Designing a nanobody against RecF

The target was the DNA replication and repair protein RecF from Pseudoalteromonas atlantica: MKLDSVQIRNLRNLQHVTFKPSHGVNFILGINGSGKSSILEAIHYLGFGRSFRTSKHKNVIQNEQESFTVFCECLEDSTTQRLGLSRSINDTVSVSINGIKGNKVSDLVSLLPVQIFTPQSSDILLGAPKLRRKYIDWCLFHVEHSFLTCSNAYSRLLKHNNALCRKQQVGYANPQRVYWTDLLAQYGSELTEFRNAMMTRLIPLITSNLAQFLPEFCVEISYYRGWEKGLELNEALTKSADRDYKNGYISVGPHKADVRFKISGKPAQEVLSRGQLRMLVAALQLATTQCLMSYTQKTCIFLLDDVGAELDAAKREVFIDRLLESNTQLFVTAIEEHQLEFIDKYQNKKMFHVEHGQVREES

The binder was a nanobody, which began as: EVQLVESGGGLVQPGRSLTLSCAASGFTFSEYDYSWYRQAPGKQRELVALIYGGSTLYADSVKGRFTISRDNAKNSIYLQMNSLRPEDTALYYCAAELTWLYSGTEDTDYWGQGTQVTVSS

Predicted structure:
Amino acid sequence: MKLDSVQIRNLRNLQHVTFKPSHGVNFILGINGSGKSSILEAIHYLGFGRSFRTSKHKNVIQNEQESFTVFCECLEDSTTQRLGLSRSINDTVSVSINGIKGNKVSDLVSLLPVQIFTPQSSDILLGAPKLRRKYIDWCLFHVEHSFLTCSNAYSRLLKHNNALCRKQQVGYANPQRVYWTDLLAQYGSELTEFRNAMMTRLIPLITSNLAQFLPEFCVEISYYRGWEKGLELNEALTKSADRDYKNGYISVGPHKADVRFKISGKPAQEVLSRGQLRMLVAALQLATTQCLMSYTQKTCIFLLDDVGAELDAAKREVFIDRLLESNTQLFVTAIEEHQLEFIDKYQNKKMFHVEHGQVREES
Amino acid sequence: EVQLVESGGGLVQPGRSLTLSCAASGFTFSEYDYSWYRQAPGKQRELVALIYGGSTLYADSVKGRFTISRDNAKNSIYLQMNSLRPEDTALYYCAAELTWLYSGTEDTDYWGQGTQVTVSS
């Protein structure tokens, strides 16, 4: 789905903003503090149900306002849809799809695949394994219909099994522990099958992108499923049971999974410079965009925050070209127009200027 | 803000049936998965039933006798308890957990105050 129009109300310094983006690439120019990242935050909120800048929804609401609203009109296969999200100070979320309220946030975000590249995107590589699991799981959510149900079941069973481990730790036995652990193993094995299949699809795409973005390195990509090779998950859970009961938590399973990137046997984050790590992240996010298009025919909305600071000029152009080849709708923020000197080659584009929370289309 | 209010508990004879209800308010009902827990006197709280997406899970001790269901139009969750036994005597709690995509919020579980079920001759 591609955005035809966007309305933003009471989001940070954006009191009332309306604009009509290009289906191709949209350049958003403004000084720091003008509101350009807040425009990306609004679009991101439609695709994730949360901000990329803060975990606290109150920080997104404009001062002295009770809520913010983001609204858009979208085109998919000649069908226009009207999508809206509002979030209040008291954490009430309202989702509207074609004028009908009471929808789930998951219903909204499934319609609008959104990705973002920011100065903090290197956290995928430098941060905890949870961020790399989220990377895989974003793609699974949009590609595999039964993934969300399986993932939620596993998460709930894990919480329950951890509580049983804490009870055992203090000497209380639950006669149904084996039953609950067997269910955890069942859903954990299914979750792992989804992730293995997704990694099989992603690794060739990532490797191909890295040949263009980091040709001087051979990056080895592997998936650690969260337990010892050669065991079924139920066997691994049985083997770890005494330790888990002593420690009060389940120590093996897909909640311990990771994606590992190595160069000559060393973690890639120990070898690559900051600029090279950003290129690895770009290759990763391009791969999920390519995977989405290949398996679902869905278009991705891609947000590039502060492109001039994150990528050198040649790499910016290559990355944008590859995203447009994947039929994405792009939103690119920059401080100065000279950071975008290559844009004249793009035929389907718009330029917007942002000052003091107001948006003006150049043409 | 968020409220879960259980009802329908009471005293019943073994072999009889009882239906518990849980009314939810103060949040978007469809964003959550729901469960029933119980706590017998002197025992620890245990999971009884879970409803998530279009699927259900049951504790082995109640499988085939209890049925969890939800009514999105009434913002309500139900536990149908058939063939009740004295061992089912407990305080029954309704709970809600977010079903959000990334499960990446450090989510608080929301809990009701509970409704007492007593099964005795």

The site was largely helical. It included the target's hydrophobic Phe48, Val109, Trp138 and Phe141, its basic Arg50 and Lys134, and a helix presenting Asn152, Ser155, Arg156 and Lys159. It also took in a loop at Gly102 to Lys104 and a stretch bearing Gln176, Tyr179 and Trp180.

All structures and binding effects here came from computation, not experiment. Residues are numbered sequentially along each chain, without an antibody numbering scheme. Each step made substitutions in the incumbent, the best binder so far, and was judged against it. The first incumbent, the starting nanobody, could not be placed on RecF with confidence.

1. Tyr102Phe, Ser103Thr and Thr105Tyr, all in the binder's CDR3 loop, left predicted affinity as poor as before. Together they removed a ring hydroxyl, added a methyl group and introduced another aromatic ring. Neither version had a reliable position on the target, so there were no contacts to interpret, and the starting design stayed.

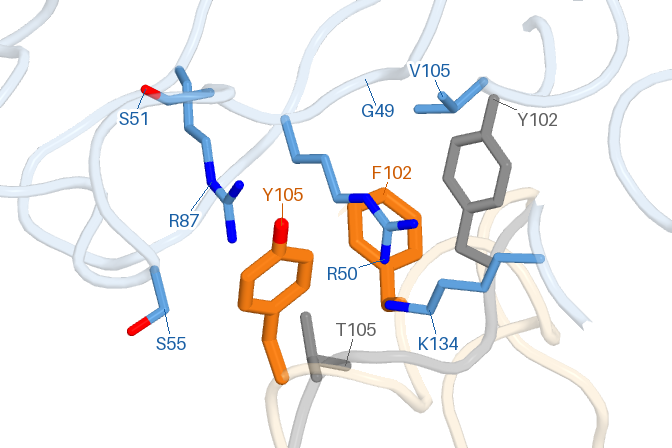
Tyr102Phe and Thr105Tyr near target Arg50, Val105 and Lys134, with the old binder laid onto the new pose, old side chains in gray, new ones in orange and target residues in blue. These views use one predicted model apiece and draw its polar contacts as dashes; the discussion ignores those that don't recur across predictions.

2. Leu98Thr, Leu101Tyr and Tyr102Thr made no difference to the poor predicted binding. CDR3 became more polar and its tyrosine moved back one position, but the nanobody still found no convincing way to sit on RecF. The substitutions were dropped.

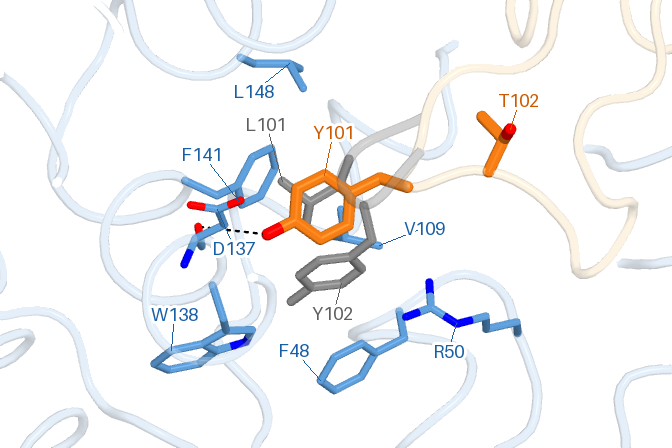
Leu101Tyr and Tyr102Thr, with target Phe48, Trp138 and Phe141.

3. With Trp100Tyr, predicted affinity remained equally low. A smaller, more polar aromatic ring in CDR3 left the binding mode unresolved, and the incumbent kept its tryptophan.

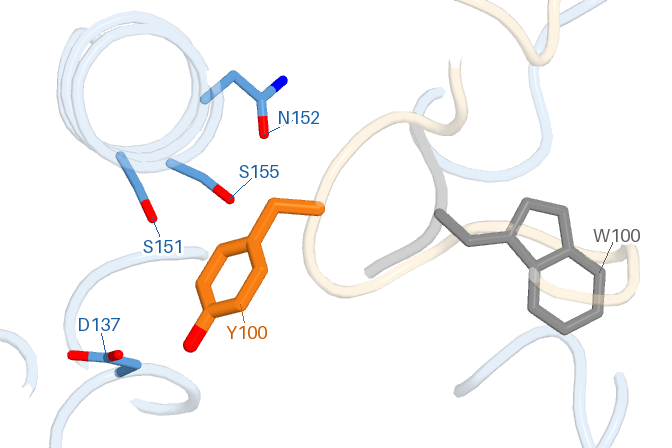
Trp100Tyr near target Asp137, Asn152 and Ser155, with the old binder overlaid on the new pose.

4. Leu57Gln, in CDR2, was predicted to bind just as poorly as the incumbent. Exchanging a hydrocarbon side chain for an amide produced no trustworthy complex, so the leucine remained.

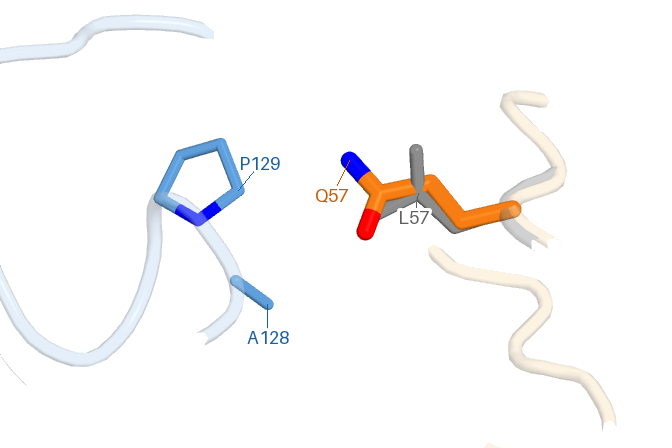
Leu57Gln beside target Ala128 and Pro129, with the old binder superposed on the new pose.

5. Tyr102Phe came alone, and predicted affinity rose. The nanobody now had a credible pose, with its Phe102 ring against target Phe48 and Trp138 and the backbone of that residue hydrogen-bonded to target Arg50. Burying a hydroxyl without a partner is costly, which may be why phenylalanine suited this aromatic patch better than tyrosine. The same substitution had appeared in step 1, where one or both of its companions apparently masked the benefit. This design became the incumbent.

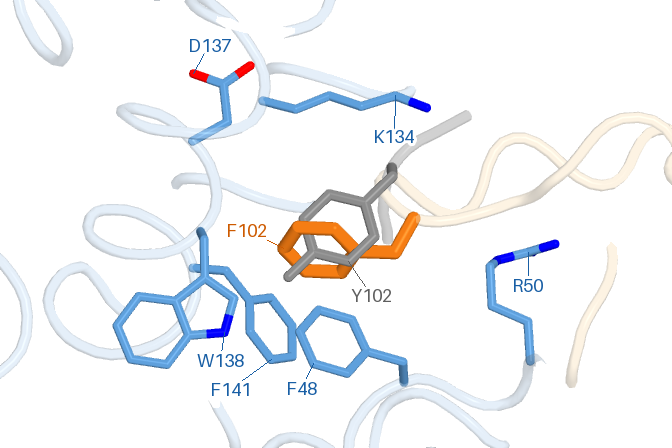
Tyr102Phe among target Phe48, Arg50, Trp138 and Phe141.

6. Thr99Asn, in CDR3, left predicted affinity about level. The binder's Thr99 had rested against target Asn152, whereas with asparagine the pose became uncertain. The contacts did not explain why the outcome changed so little, and the substitution was not kept.

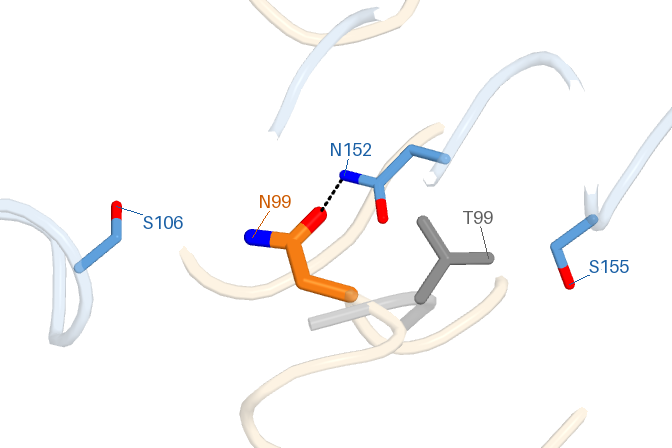
Thr99Asn, with target Ser106, Asn152 and Ser155.

7. Leu50Phe in CDR2 and Thr99Ile in CDR3 gave a nanobody predicted to bind more tightly. Binder Phe50 lay against target Arg156, as the leucine had, while Ile99 kept the contact with target Asn152 and reached Arg156 as well. The binder's framework Tyr37 also gained a hydrogen bond to that arginine. Arginine offers a flat guanidinium face and a hydrocarbon stem, so a ring and a larger aliphatic group plausibly enclosed it better. Neither substitution could be credited separately, and both were carried forward.

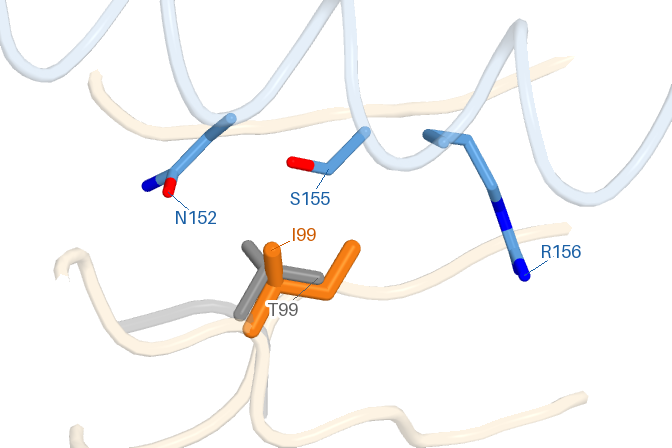
Thr99Ile alongside target Asn152, Ser155 and Arg156.

8. After Phe50Leu, Leu98Thr and Ile99Thr, predicted affinity fell sharply. The binder gave up the phenylalanine and isoleucine that had flanked target Arg156, and it could no longer be placed reliably. Those reversals probably mattered, but this was also the design of step 5 with only Leu98Thr added. That substitution may therefore have unsettled the loop in this setting, although Leu98 had made no lasting target contact. The incumbent stood.

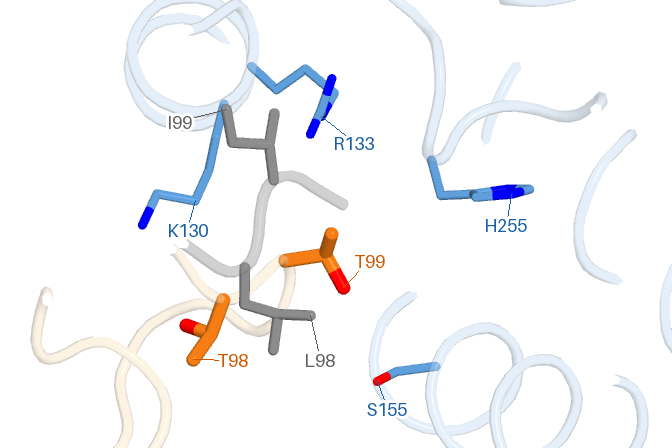
Ile99Thr and Leu98Thr near target Lys130, Arg133 and Ser155, with the old binder laid onto the new pose.

9. Leu98Thr, Ile99Val, Trp100Asp, Leu101Trp and Asp107Ser together raised predicted affinity slightly. Binder Trp100 had leaned on target Ser106 and Val109, whereas Asp100 formed a salt bridge with target Lys134. Binder Ser107 hydrogen-bonded to target Lys159, where the aspartate had had no stable partner. Against that, Leu101 had fitted against target Asp137, Phe141 and Phe147, while Trp101 only grazed target Phe48, Phe141 and Leu148. The shorter Val99 kept target Asn152 but lost Arg156, and binder position 98 remained unengaged. The new polar contacts may have just outweighed the looser packing. All five substitutions entered the incumbent.

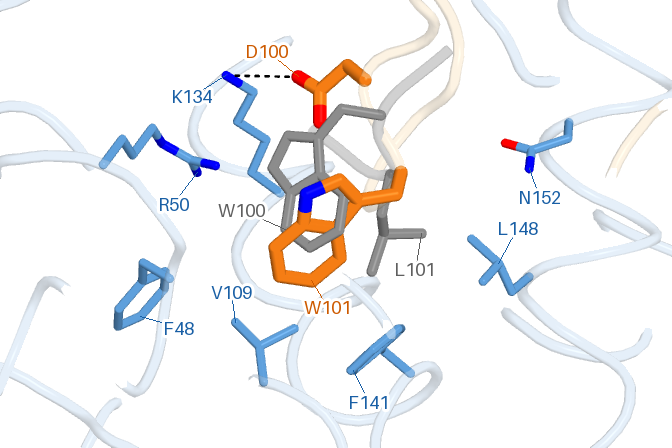
Leu101Trp and Trp100Asp, with target Phe48, Lys134, Phe141 and Leu148.

10. The variant with Phe50Met and Val99Ile was predicted to bind more weakly. Binder Met50 still met target Arg156, and Ile99 spread across target Asn152, Ser155 and Arg156. The binder's Asp33 and Tyr52 also closed on that arginine, and its Trp101 reached target Asp137. These added contacts did not explain the decline. One possibility was that flexible methionine supported the arginine less well than a rigid ring, but the substitutions were not separated, and neither was kept.

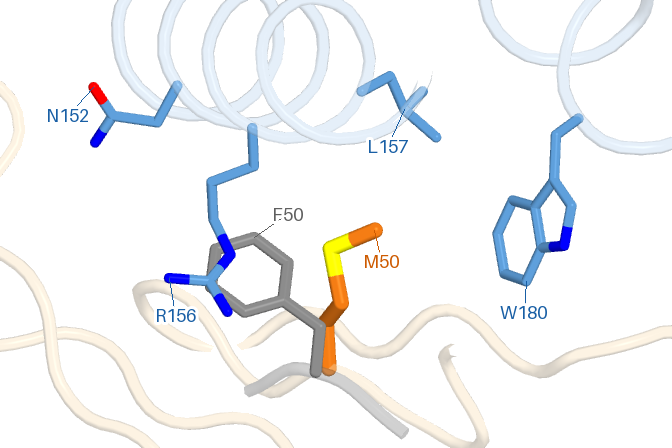
Phe50Met, with target Asn152, Arg156, Leu157 and Trp180.

11. Phe50Met, Thr105Val and Thr108Tyr brought a large fall in predicted affinity. In the incumbent, Phe50 had pressed on target Arg156, Thr105 had only brushed target Lys130 and Ser155, and Thr108 had had no consistent partner. The variant had no dependable pose, so the damage could not be traced to a contact. Losing the ring, altering CDR3, or both could have been responsible, and the set was discarded.

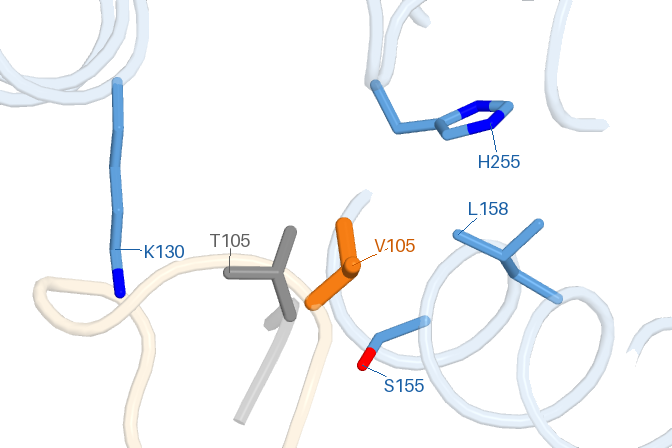
Thr105Val near target Lys130, Ser155, Leu158 and His255.

12. With Phe50Met, Asp100Asn and Ser107Asp, predicted affinity fell slightly. The binder's neutral Asn100 lost the salt bridge to target Lys134 and merely skimmed target Arg50, Ser151 and Asn152, while its Asp107 lost the hydrogen bond to target Lys159. Around target Arg156, binder Met50 stayed in contact, Asp33 gained a salt bridge, Glu97 and Thr98 gained backbone hydrogen bonds, and Ser35 lost its hydrogen bond. Binder Val99 also left target Asn152. The gains at the arginine may have partly offset the losses, but the incumbent remained.

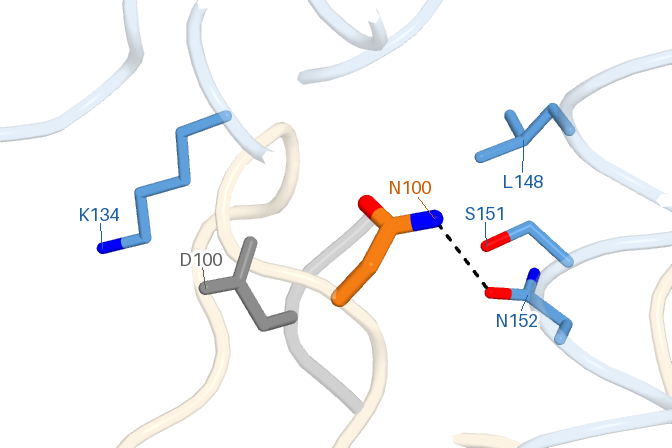
Asp100Asn, with target Lys134, Ser151 and Asn152.

13. Ser30Asn, Val99Ile and Glu106Thr produced a design predicted to bind far more tightly. In CDR1, Ser30 had lightly touched the target's Gly102 to Lys104 loop, and the longer Asn30 hydrogen-bonded to the backbone of Gly102. Binder position 106 exchanged a salt bridge with target Lys130 for packing against target Lys159, while Ile99 stayed on target Asn152. Elsewhere, binder Asp33 paired with target Lys104, and framework Asp60 and Ser61 made backbone hydrogen bonds to target Gln176. Binder Ser35 lost its hydrogen bond and Glu97 its packing at target Arg156, and Phe102 slipped off target Trp138. Such scattered changes suggested that the whole nanobody had resettled, with no single substitution clearly responsible. All three were adopted.

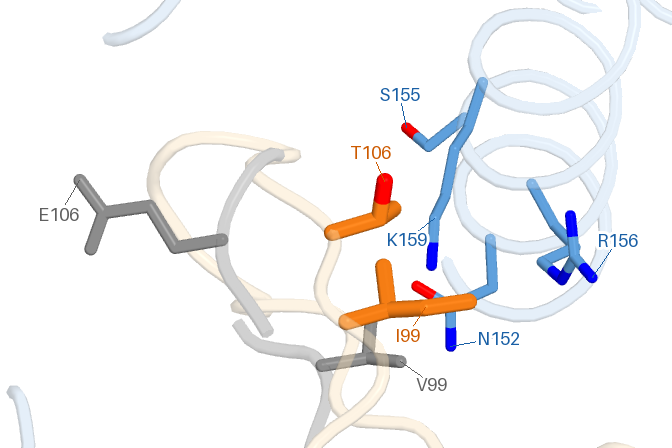
Glu106Thr and Val99Ile beside target Asn152, Ser155, Arg156 and Lys159, with the old binder overlaid on the new pose.

14. Following Gly54Asp, Ser103Thr and Thr106Val, predicted affinity rose a little. Binder Thr103 settled against target Lys134, which serine had scarcely reached. Binder Thr106 had contacted target Lys159, whereas Val106 lay along Ser155, Arg156 and Lys159 and made a backbone hydrogen bond to that lysine. The extra nonpolar surface plausibly suited the long stems of these basic residues. The binder's Phe102 regained target Trp138, its Glu97 lost a salt bridge to target Lys159, and its position 54 had no persistent contact before or after. This variant took over as the incumbent.

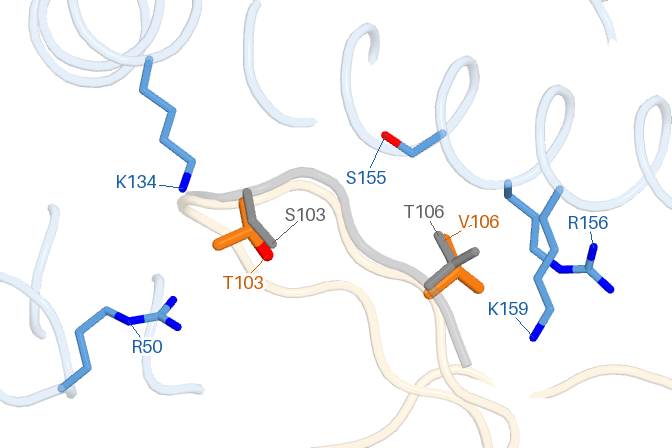
Thr106Val and Ser103Thr, with target Lys134, Ser155, Arg156 and Lys159.

15. Ser35Gly, Leu57Met and Thr105Glu left predicted binding essentially unchanged. Binder Gly35 lost serine's faint contact with target Arg156, Met57 kept target Leu157 while trading Tyr187 for Ala153, and binder position 105 stayed free. The binder's Asp33 gained packing and a salt bridge at target Arg156, and its Glu31 met target Gly102. However, binder Tyr37, Leu47 and Tyr52 lost their respective contacts with target Arg156, His160 and Asn152. Gains and losses seemed to cancel, and the incumbent held.

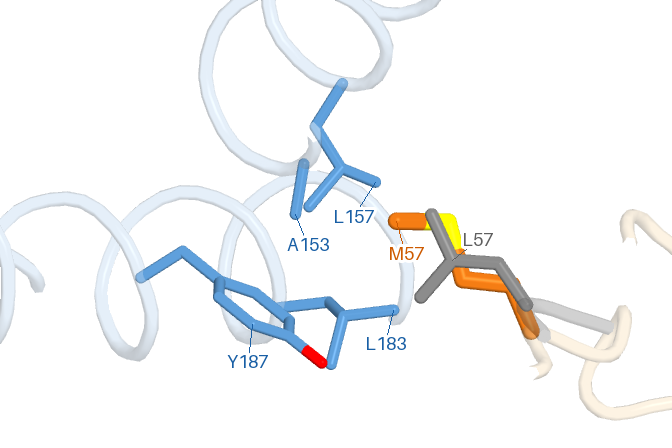
Leu57Met among target Ala153, Leu157, Leu183 and Tyr187.

16. Glu31Asp and Thr105Glu were predicted to leave affinity much the same. The binder's Asp31 retained the charge of glutamate and, like it, made only glancing contact with target Val93 and the Gly102 to Lys104 loop, though it no longer reached target Ser94 and Val95. Binder Glu105 found no steady partner. Both positions probably contributed little, and neither substitution was retained.

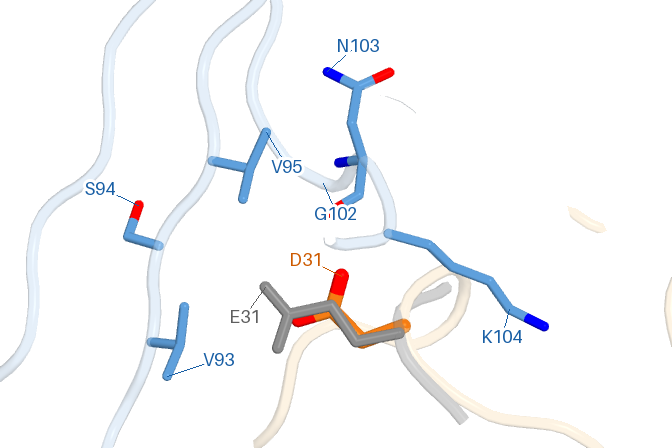
Glu31Asp near target Val93, Gly102, Asn103 and Lys104.

17. With Ser35Asp and Thr105Gln, predicted affinity held roughly steady. Binder Asp35 turned a marginal contact with target Arg156 into a salt bridge, and binder Asp33 formed one there too, while Gln105 remained unengaged. The binder's Ile99 gained packing at that arginine, as did its Trp101 at target Trp138. In return, binder Tyr37 and Val106 let go of the arginine, and Tyr52 of target Asn152. The arginine may simply have exchanged one set of partners for another, and the incumbent stayed.

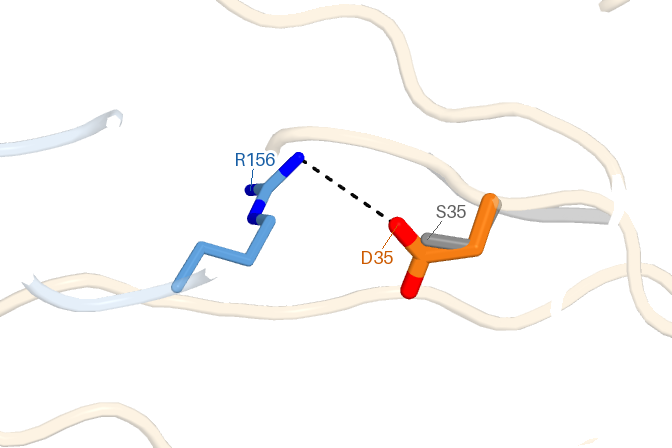
Ser35Asp beside target Arg156.

The best design overall was the one from step 14: EVQLVESGGGLVQPGRSLTLSCAASGFTFNEYDYSWYRQAPGKQRELVAFIYGDSTLYADSVKGRFTISRDNAKNSIYLQMNSLRPEDTALYYCAAETIDWFTGTVSTDYWGQGTQVTVSS

It carried Ser30Asn, Leu50Phe, Gly54Asp, Leu98Thr, Thr99Ile, Trp100Asp, Leu101Trp, Tyr102Phe, Ser103Thr, Glu106Val and Asp107Ser. Its interface was confidently modelled, and it was predicted to bind far more tightly than the start.

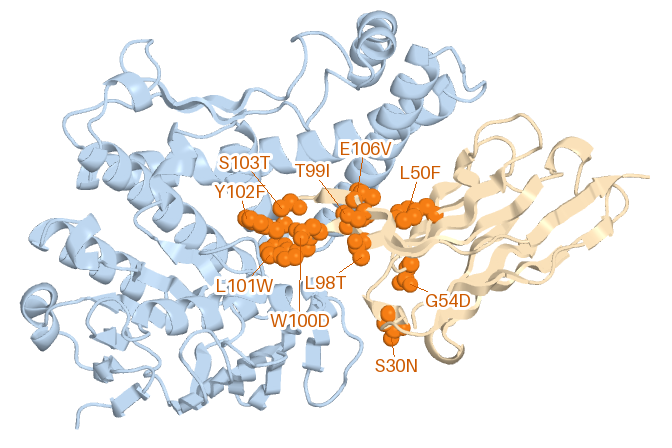
The whole final complex, with the target in pale blue, the binder in pale orange and side chains that differ from the start as orange spheres.

The predictions favored, first, aromatic CDR3 side chains on the target's hydrophobic patch. Binder Phe102 sat against target Phe48, Lys134 and Trp138, and Trp101 against target Phe48, Val109 and Phe141. Phenylalanine over tyrosine at binder position 102 was the only gain isolated by a single substitution, so the other preferences were less certain.

Second, they favored meeting the target's basic residues with both packing and polar partners. Target Arg156 was held by the binder's aromatic Phe50, aliphatic Val106, hydrogen-bonding Tyr37 and acidic Glu97. Binder Asp100 finally paired with target Arg50, and Asp33 with target Lys104. Branched side chains at binder positions 99, 103 and 106 covered target Asn152, Lys134 and Lys159, respectively. Unchanged framework and CDR2 residues extended the interface to target Gln176, Tyr179 and Trp180.

The predictions argued against a ring hydroxyl at binder position 102 and against giving up Phe50, since every variant that replaced it did worse, though always with other substitutions present. Further acidic partners for target Arg156 brought no net predicted gain, nor did any set that altered binder position 105. A new contact was best judged together with the contacts it displaced.